# Designing a minibinder against a DUF2383 domain-containing protein from Clostridia

Target sequence: MENNDTVKLLIECNSGIKMGEDAIKKVLPRTKSRDMREALESTKNTHASLADEAHAELKNAGATTKDPHPIARMMSGMKIRTKMMMNPSDKTVAHLMTDGCDMGIKSIYSYLNEYPKASRASVDIAKRLIASEEYLEAKMRKHL

Starting binder sequence: HDDDESYDELLRRIRELVQRLKKALKNGNADPDEFREAADELLELIERNDMTPEVRREVEEEFEDLFAFFV

Backbone model:
Amino acid sequence: MENNDTVKLLIECNSGIKMGEDAIKKVLPRTKSRDMREALESTKNTHASLADEAHAELKNAGATTKDPHPIARMMSGMKIRTKMMMNPSDKTVAHLMTDGCDMGIKSIYSYLNEYPKASRASVDIAKRLIASEEYLEAKMRKHL
Amino acid sequence: HDDDESYDELLRRIRELVQRLKKALKNGNADPDEFREAADELLELIERNDMTPEVRREVEEEFEDLFAFFV
Repeated sequence: MENNDTVKLLIECNSGIKMGEDAIKKVLPRTKSRDMREALESTKNTHASLADEAHAELKNAGATTKDPHPIARMMSGMKIRTKMMMNPSDKTVAHLMTDGCDMGIKSIYSYLNEYPKASRASVDIAKRLIASEEYLEAKMRKHL
Repeated sequence: HDDDESYDELLRRIRELVQRLKKALKNGNADPDEFREAADELLELIERNDMTPEVRREVEEEFEDLFAFFV
């Protein structure tokens, strides 16, 4: 039986996962360093797997996967496209990914605190998302 | 002379769109469709127009101001 906190946490995780996938897709074509490209590809794959898990749980609960933050998603996309258009470099990619990972990690912890009754499965998805963001951020640091 | 006039019009339109986006962010009740429409036009303007280093710097300043509202 899915509770309200579980659905709310999964909706937010799915939103963050999709935003991260969008960001990675926008920077990959212009990212040159092999280690950056490998980290981005690995993180994109992990996000896709976590999205599948979150989607399956939401579908089982009869819940929508509609993005609860459409303006934030549009702003994020606009920021990435603009910065890459103006100054396409591995340094720009590192700054964008670091900013996104910081915001994502902060948001997920806030949601975990806000939704304390979320199921163990949904909390596991959120924690694995945090770990994926931490991995990507660590890989970006030497390119700042 | 024609390049200067073209760039002035481009900057004017970019500033107009940035102000629309800023007002939408400030209002808290932004209509996502109206926001998308302005954002799409703004991105199209940047993508379709070549910019000198000077124009690029002014456009970057407008975007940095906009992004500071969003953080």

All structures and binding outcomes described here are computed predictions, not laboratory measurements.

Design 1. The starting binder, the first parent, receives K22->I and R36->Q. K22 makes no lasting target contact, while R36, in binder helix 2, rests on target M74. The design underperforms in silico and is dropped. Q36 still meets M74 and I22 stays off the interface, so the contacts leave the loss unexplained.

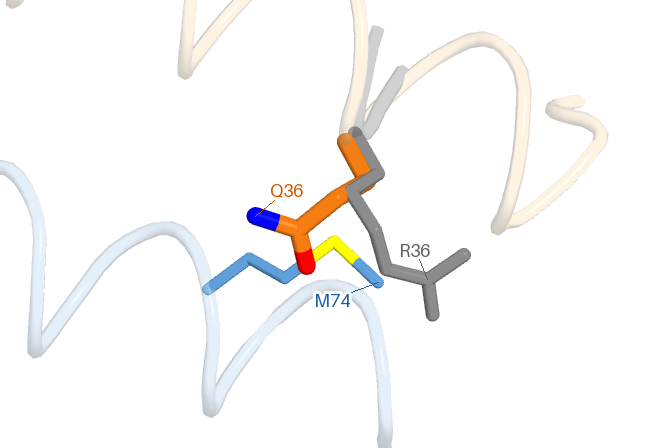
R36->Q beside target M74, with the old side chain gray, the new one orange and target residues blue. Dashes in these pictures mark polar contacts in a single prediction; a bond that most other predictions lack is treated as absent in the text.

Design 2. The changes are H1->S, away from the target, and R56->K and E64->D in helix 3. R56 touches target M86 and hydrogen-bonds to its backbone; E64 forms a salt bridge with target K83. The calculation favors this design, which becomes the parent. K56 keeps the packing without the hydrogen bond, D64 keeps the bridge, and binder I46 loses M86. None of this accounts for the gain.

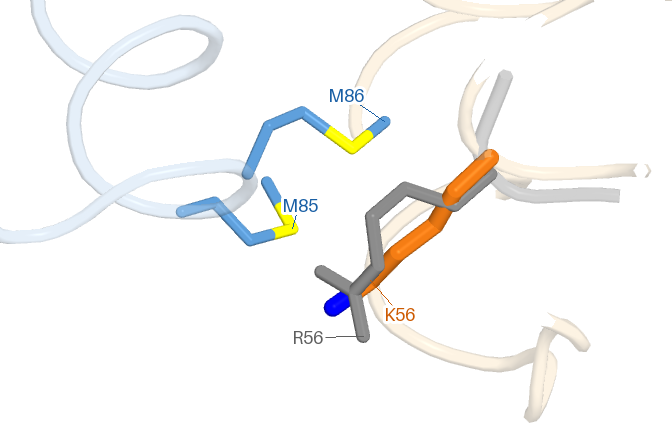
R56->K with target M85 and M86.

Design 3. L25->I alters a helix 1 contact with target M75, and E47->I replaces a helix 2 residue that pairs with target R81 and touches M85. The design is strongly disfavored and is discarded. No reliable complex emerges; the lost charge pair or isoleucine's branching near the backbone could be responsible.

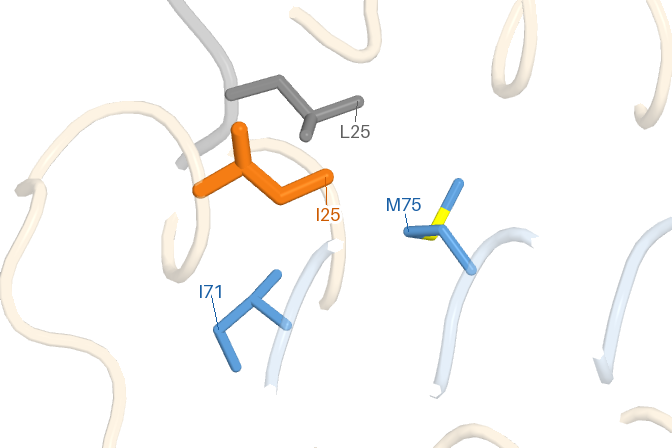
L25->I with target I71 and M75.

Design 4. L43->F, E60->K and L66->I come together. L43 lies against target M78 and R81, E60 touches target M86 and hydrogen-bonds to N87, and L66 meets target M75. The combination is predicted to be very damaging, and the parent stays. Its placement is uncertain, but F43 may crowd the interface and K60 may repel target K83.

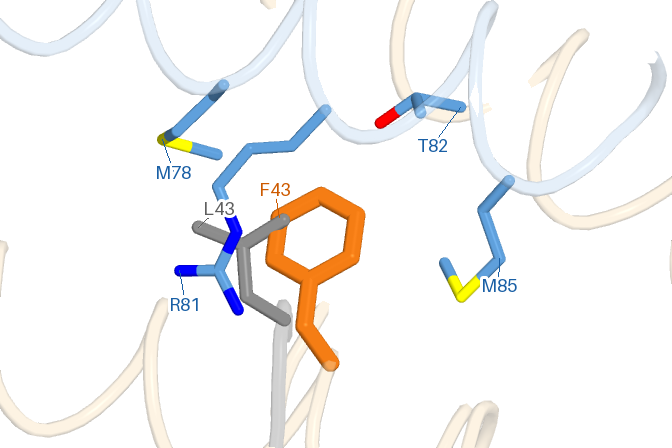
L43->F with target M78, R81, T82 and M85.

Design 5. L25->V shortens the contact with target M75, while F70->Y adds a hydroxyl to a helix 3 ring touching target A72, M75, S76 and M103. This design underperforms badly in silico and is set aside. With no dependable pose, lost reach at binder position 25 is only one possible cause.

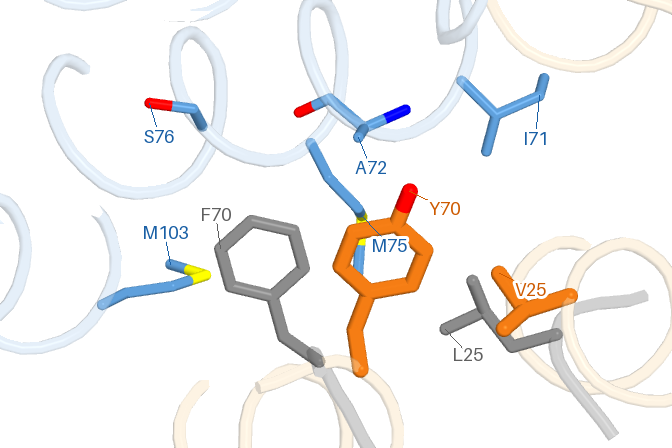
F70->Y and L25->V with target I71, A72, M75, S76 and M103.

Design 6. E47->R reverses the charge facing target R81, F70->D replaces the ring over target M75, and V71->L enlarges a terminal residue that grazes target M103. The modelled interaction gets weaker, so the parent is kept. L71 reaches M75, but D70 has no stable partner and R47 only brushes target M85. Losing both ring packing and a salt bridge plausibly outweighs the new contact.

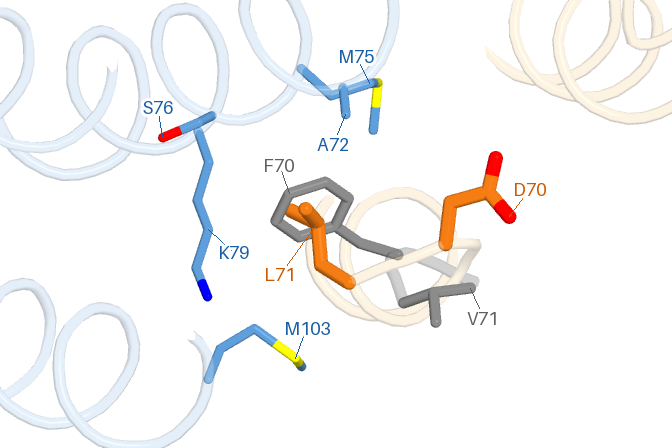
F70->D and V71->L with target A72, M75, S76, K79 and M103.

Design 7. Helix 2 receives F35->W, I46->L and E47->Y. F35 covers target I71, M74 and M75; I46 and E47 touch target M85, and E47 also pairs with R81. Predicted binding is far weaker, and the changes are abandoned. The binder cannot be placed with confidence, perhaps because tryptophan is too bulky here.

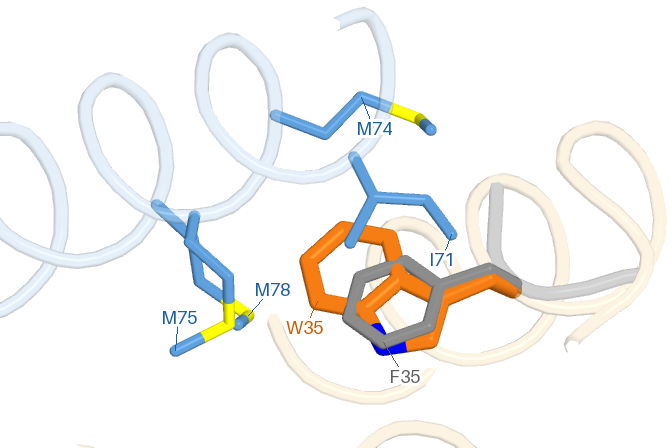
F35->W, overlaid on the parent's pose, with target I71, M74, M75 and M78.

Design 8. L25->F enlarges the residue on target M75, while A39->E and L42->V alter helix 2 residues that graze target M78. The calculation disfavors the design, leaving the parent in place. F25 spreads over target H69, I71, A72 and M75, E39 meets M74 and M78 and pairs with R81, and V42 loses touch. The binder shifts, however, separating its F35 from M75, R36 from M74 and L43 from M78. The new contacts seem to come at the expense of existing ones.

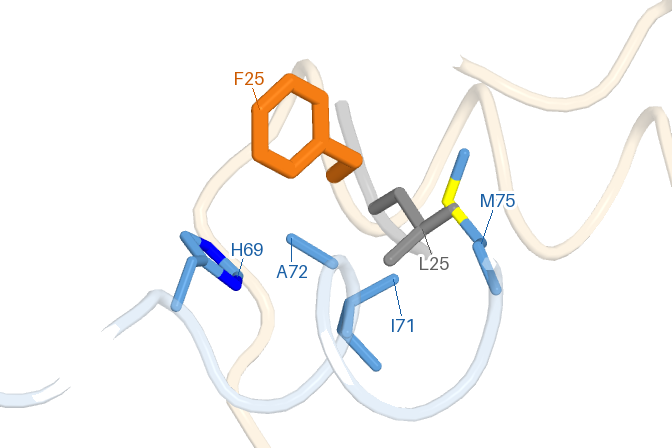
L25->F, with the parent overlaid on the new pose, beside target H69, I71, A72 and M75.

Design 9. Helix 3 takes E60->L, F63->Y and F70->S. E60 contacts target M86 and N87, F63 rests on target M78 and T82, and F70 covers the patch around target M75. The set is predicted to be highly damaging and is not retained. No trustworthy pose results; placing hydroxyls against largely nonpolar surfaces may be costly.

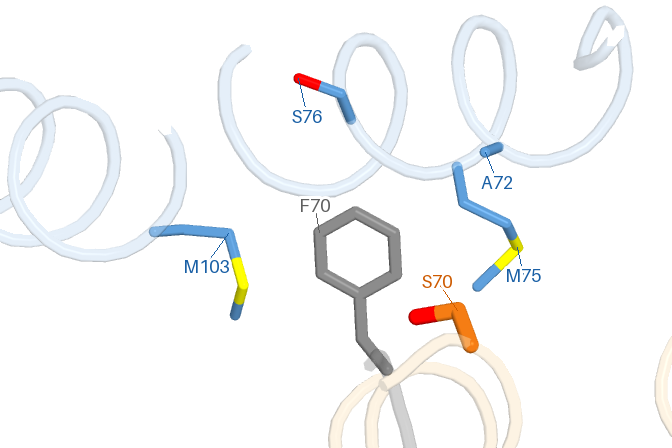
F70->S with target A72, M75, S76 and M103.

Design 10. I46->M alters a contact with target M85, and F70->H changes the ring beside target A72 and M75. The design falls far below the parent in silico and is dropped. Its binding arrangement is unresolved, so neither methionine's flexibility nor histidine's polarity can be singled out.

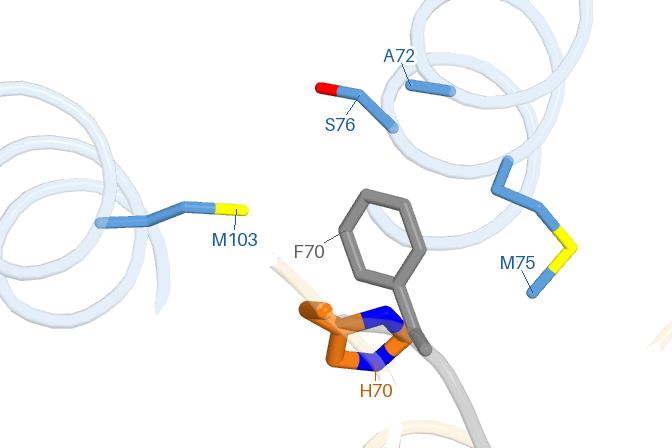
F70->H, overlaid on the parent's pose, with target A72, M75, S76 and M103.

Design 11. F35->V, F63->L and F70->A remove rings from the binder. F35 and F70 both touch target M75 and nearby residues, and F63 touches target M78 and T82. The design is predicted to bind more tightly and becomes the parent. V35 retains target I71 and M74, L63 retains T82, and A70 retains M75. Binder L43 gains target M85 and I46 gains T82, although E47 loses its salt bridge. Smaller side chains that stay nonpolar may let the helices settle better, but no single change can be credited.

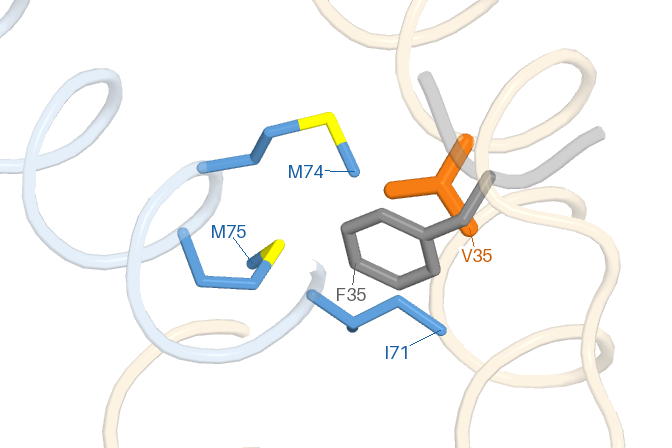
F35->V with target I71, M74 and M75.

Design 12. A39->I and L43->E alter neighboring turns of helix 2. A39 touches target M78, and L43 touches target M78, R81 and M85. The pair is predicted to be advantageous, giving a new parent. I39 spans target M74 and M78, while E43 preserves leucine's contacts and adds a salt bridge to R81. Glutamate probably suits this spot because its carbon stem can pack while its tip meets the arginine, though the two changes are not separated.

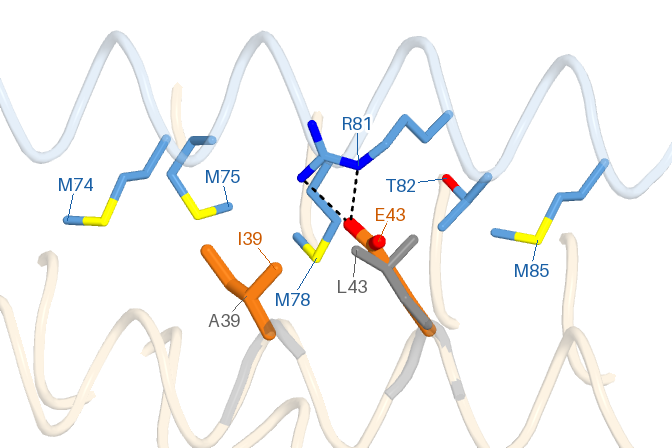
L43->E and A39->I with target M74, M75, M78, R81, T82 and M85.

Design 13. The changes are I46->Y, V59->A and L63->Y. I46 meets target T82 and M86, V59 meets M86, and L63 now only grazes T82. The design underperforms in silico and is not kept. Y46 reaches target M85 and M86, and Y63 reaches M78, T82 and M86, but A59 loses contact. Binder L21 and E43 also lose packing, suggesting that the rings disturb their neighbors' fit.

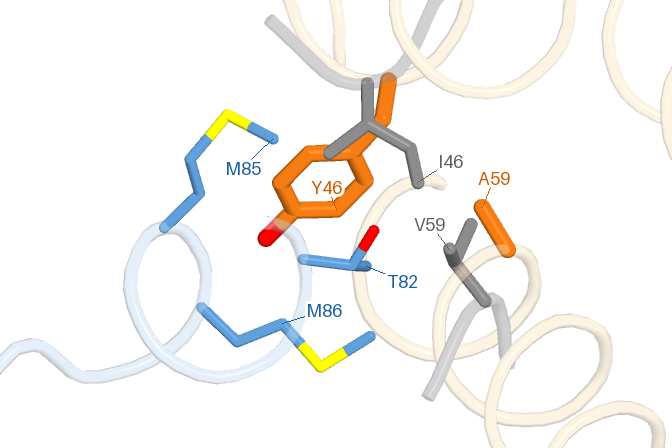
I46->Y and V59->A with target T82, M85 and M86.

Design 14. R36->K and L66->E alter contacts with target M74 and M75, respectively, and E43->N neutralizes the partner of target R81. The modelled interaction gets much weaker, and the parent stands. In a shifted pose, K36 hardly reaches M74, N43 touches R81 without a salt bridge, and E66 leaves the interface. Removing a charge pair while putting an acid beside methionine probably costs on both fronts.

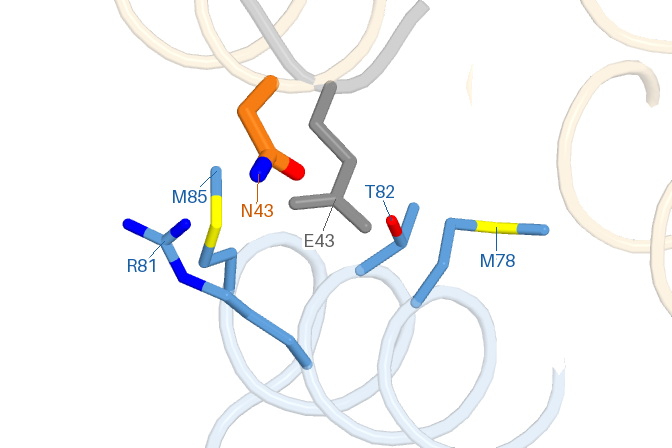
E43->N with target M78, R81, T82 and M85.

Design 15. Helix 3 receives K56->Q, E60->D and D64->H. K56 packs against target M86 and again hydrogen-bonds to its backbone, E60 contacts M86 and N87, and D64 pairs with target K83. The calculation disfavors the design, which is dropped. Q56 keeps lysine's contacts, and D60 takes over K83, which H64 merely brushes. The bridge thus moves while position 60 loses M86 and N87, a likely net cost.

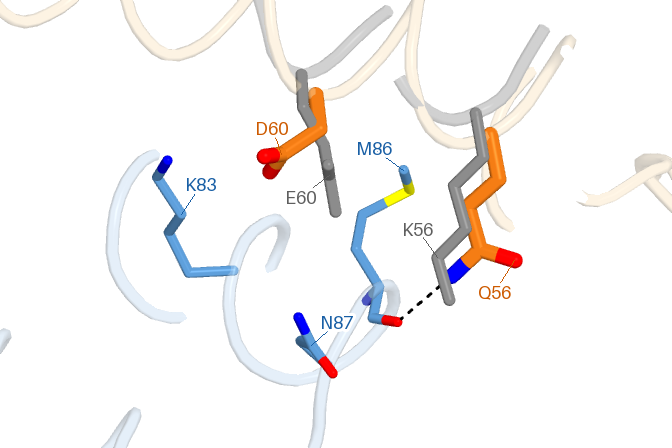
K56->Q and E60->D with target K83, M86 and N87.

Design 16. L17->K changes a helix 1 residue with no lasting target contact, and I46->L changes one touching target T82 and M86. The design is predicted to bind far more weakly and is discarded. L46 trades T82 for M85, and despite gains elsewhere, binder L21 and E43 lose target M78 while I39 loses M74. K17 remains off the interface but might disturb the binder's own helix packing.

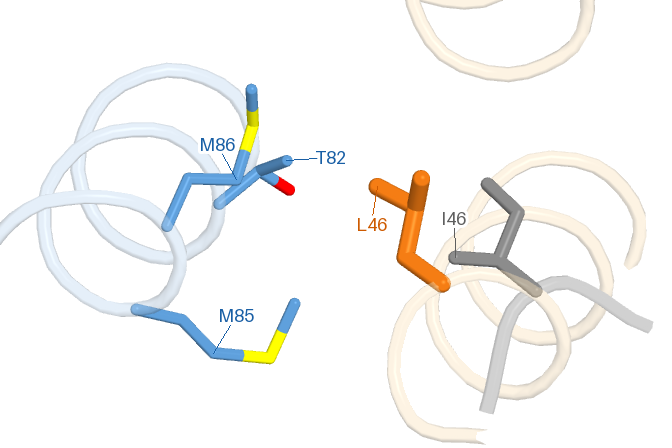
I46->L, with the parent overlaid on the new pose, beside target T82, M85 and M86.

Design 17. E60->M replaces the residue contacting target M86 and N87, and V71->Q replaces one grazing target M103. The changes are predicted to be tolerated, with no clear gain, so the parent stays. M60 lies against target K83 and M86, and Q71 against M103. This packing may offset the lost N87 hydrogen bond and the contacts that binder I46 and E47 give up.

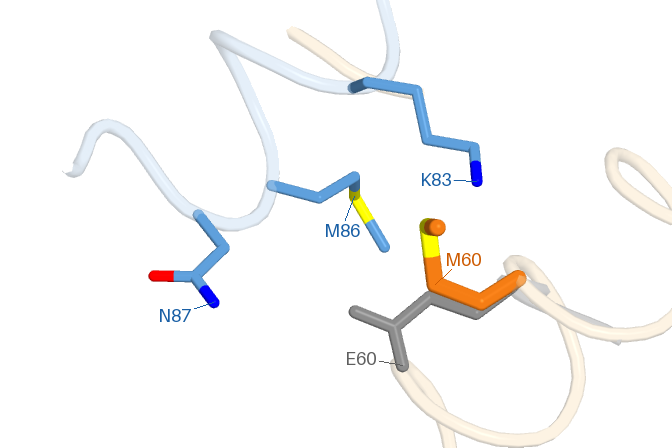
E60->M with target K83, M86 and N87.

Design 18. L25->Y and I39->M alter contacts with target M75 and with M74 and M78, respectively; E60->K reverses the charge beside target M86 and N87. The calculation strongly disfavors the design, and it is not adopted. M39 keeps its partners, but Y25 moves to target A72, binder F67 loses M75, and K60 approaches target K83. Charge repulsion and poorer coverage of M75 are plausible causes.

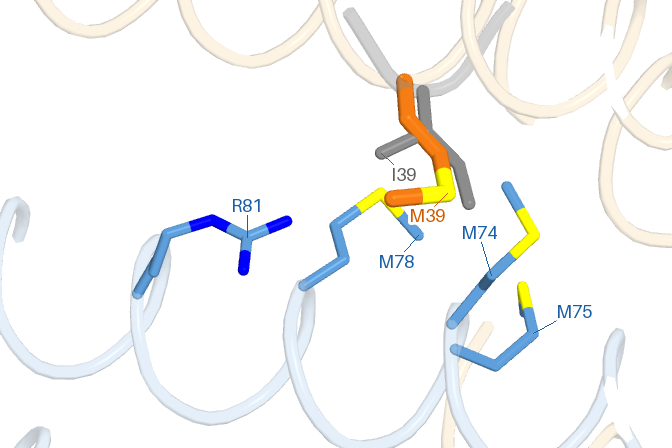
I39->M with target M74, M75, M78 and R81.

The best binder is design 12, which far outperforms the start in silico and has a confidently predicted interface. It carries H1->S, F35->V, A39->I, L43->E, R56->K, F63->L, E64->D and F70->A.

Final binder sequence: SDDDESYDELLRRIRELVQRLKKALKNGNADPDEVREAIDELEELIERNDMTPEVKREVEEELDDLFAFAV

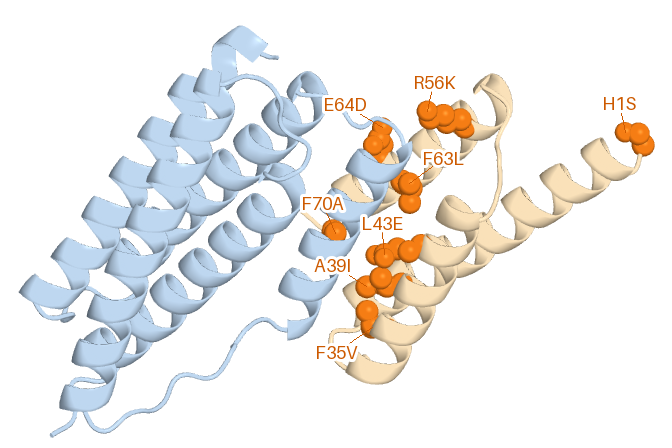
The final complex, with the target pale blue, the binder pale orange and side chains differing from the start as orange spheres.

The predictions favor nonpolar coverage of the target's methionine-rich helix, flanked by complementary charges. Binder L25, L66 and F67 cover target M75; L21, I39 and F67 cover M78; V35, R36 and I39 meet M74; and I46, M51 and V59 surround M86. Acids at binder positions 43 and 64 pair with target R81 and K83, while K56 and E60 hydrogen-bond to the M86 backbone and N87. Position 60 also accepts methionine.

The calculations favor smaller nonpolar residues over the original rings at binder positions 35, 63 and 70, taken together. They disfavor every design that replaces L25, I46 or L66, puts a polar group at 70, or places a positive charge at 47 or 60, facing the target's basic residues. Because these changes always come with others, the advice describes patterns rather than isolated effects.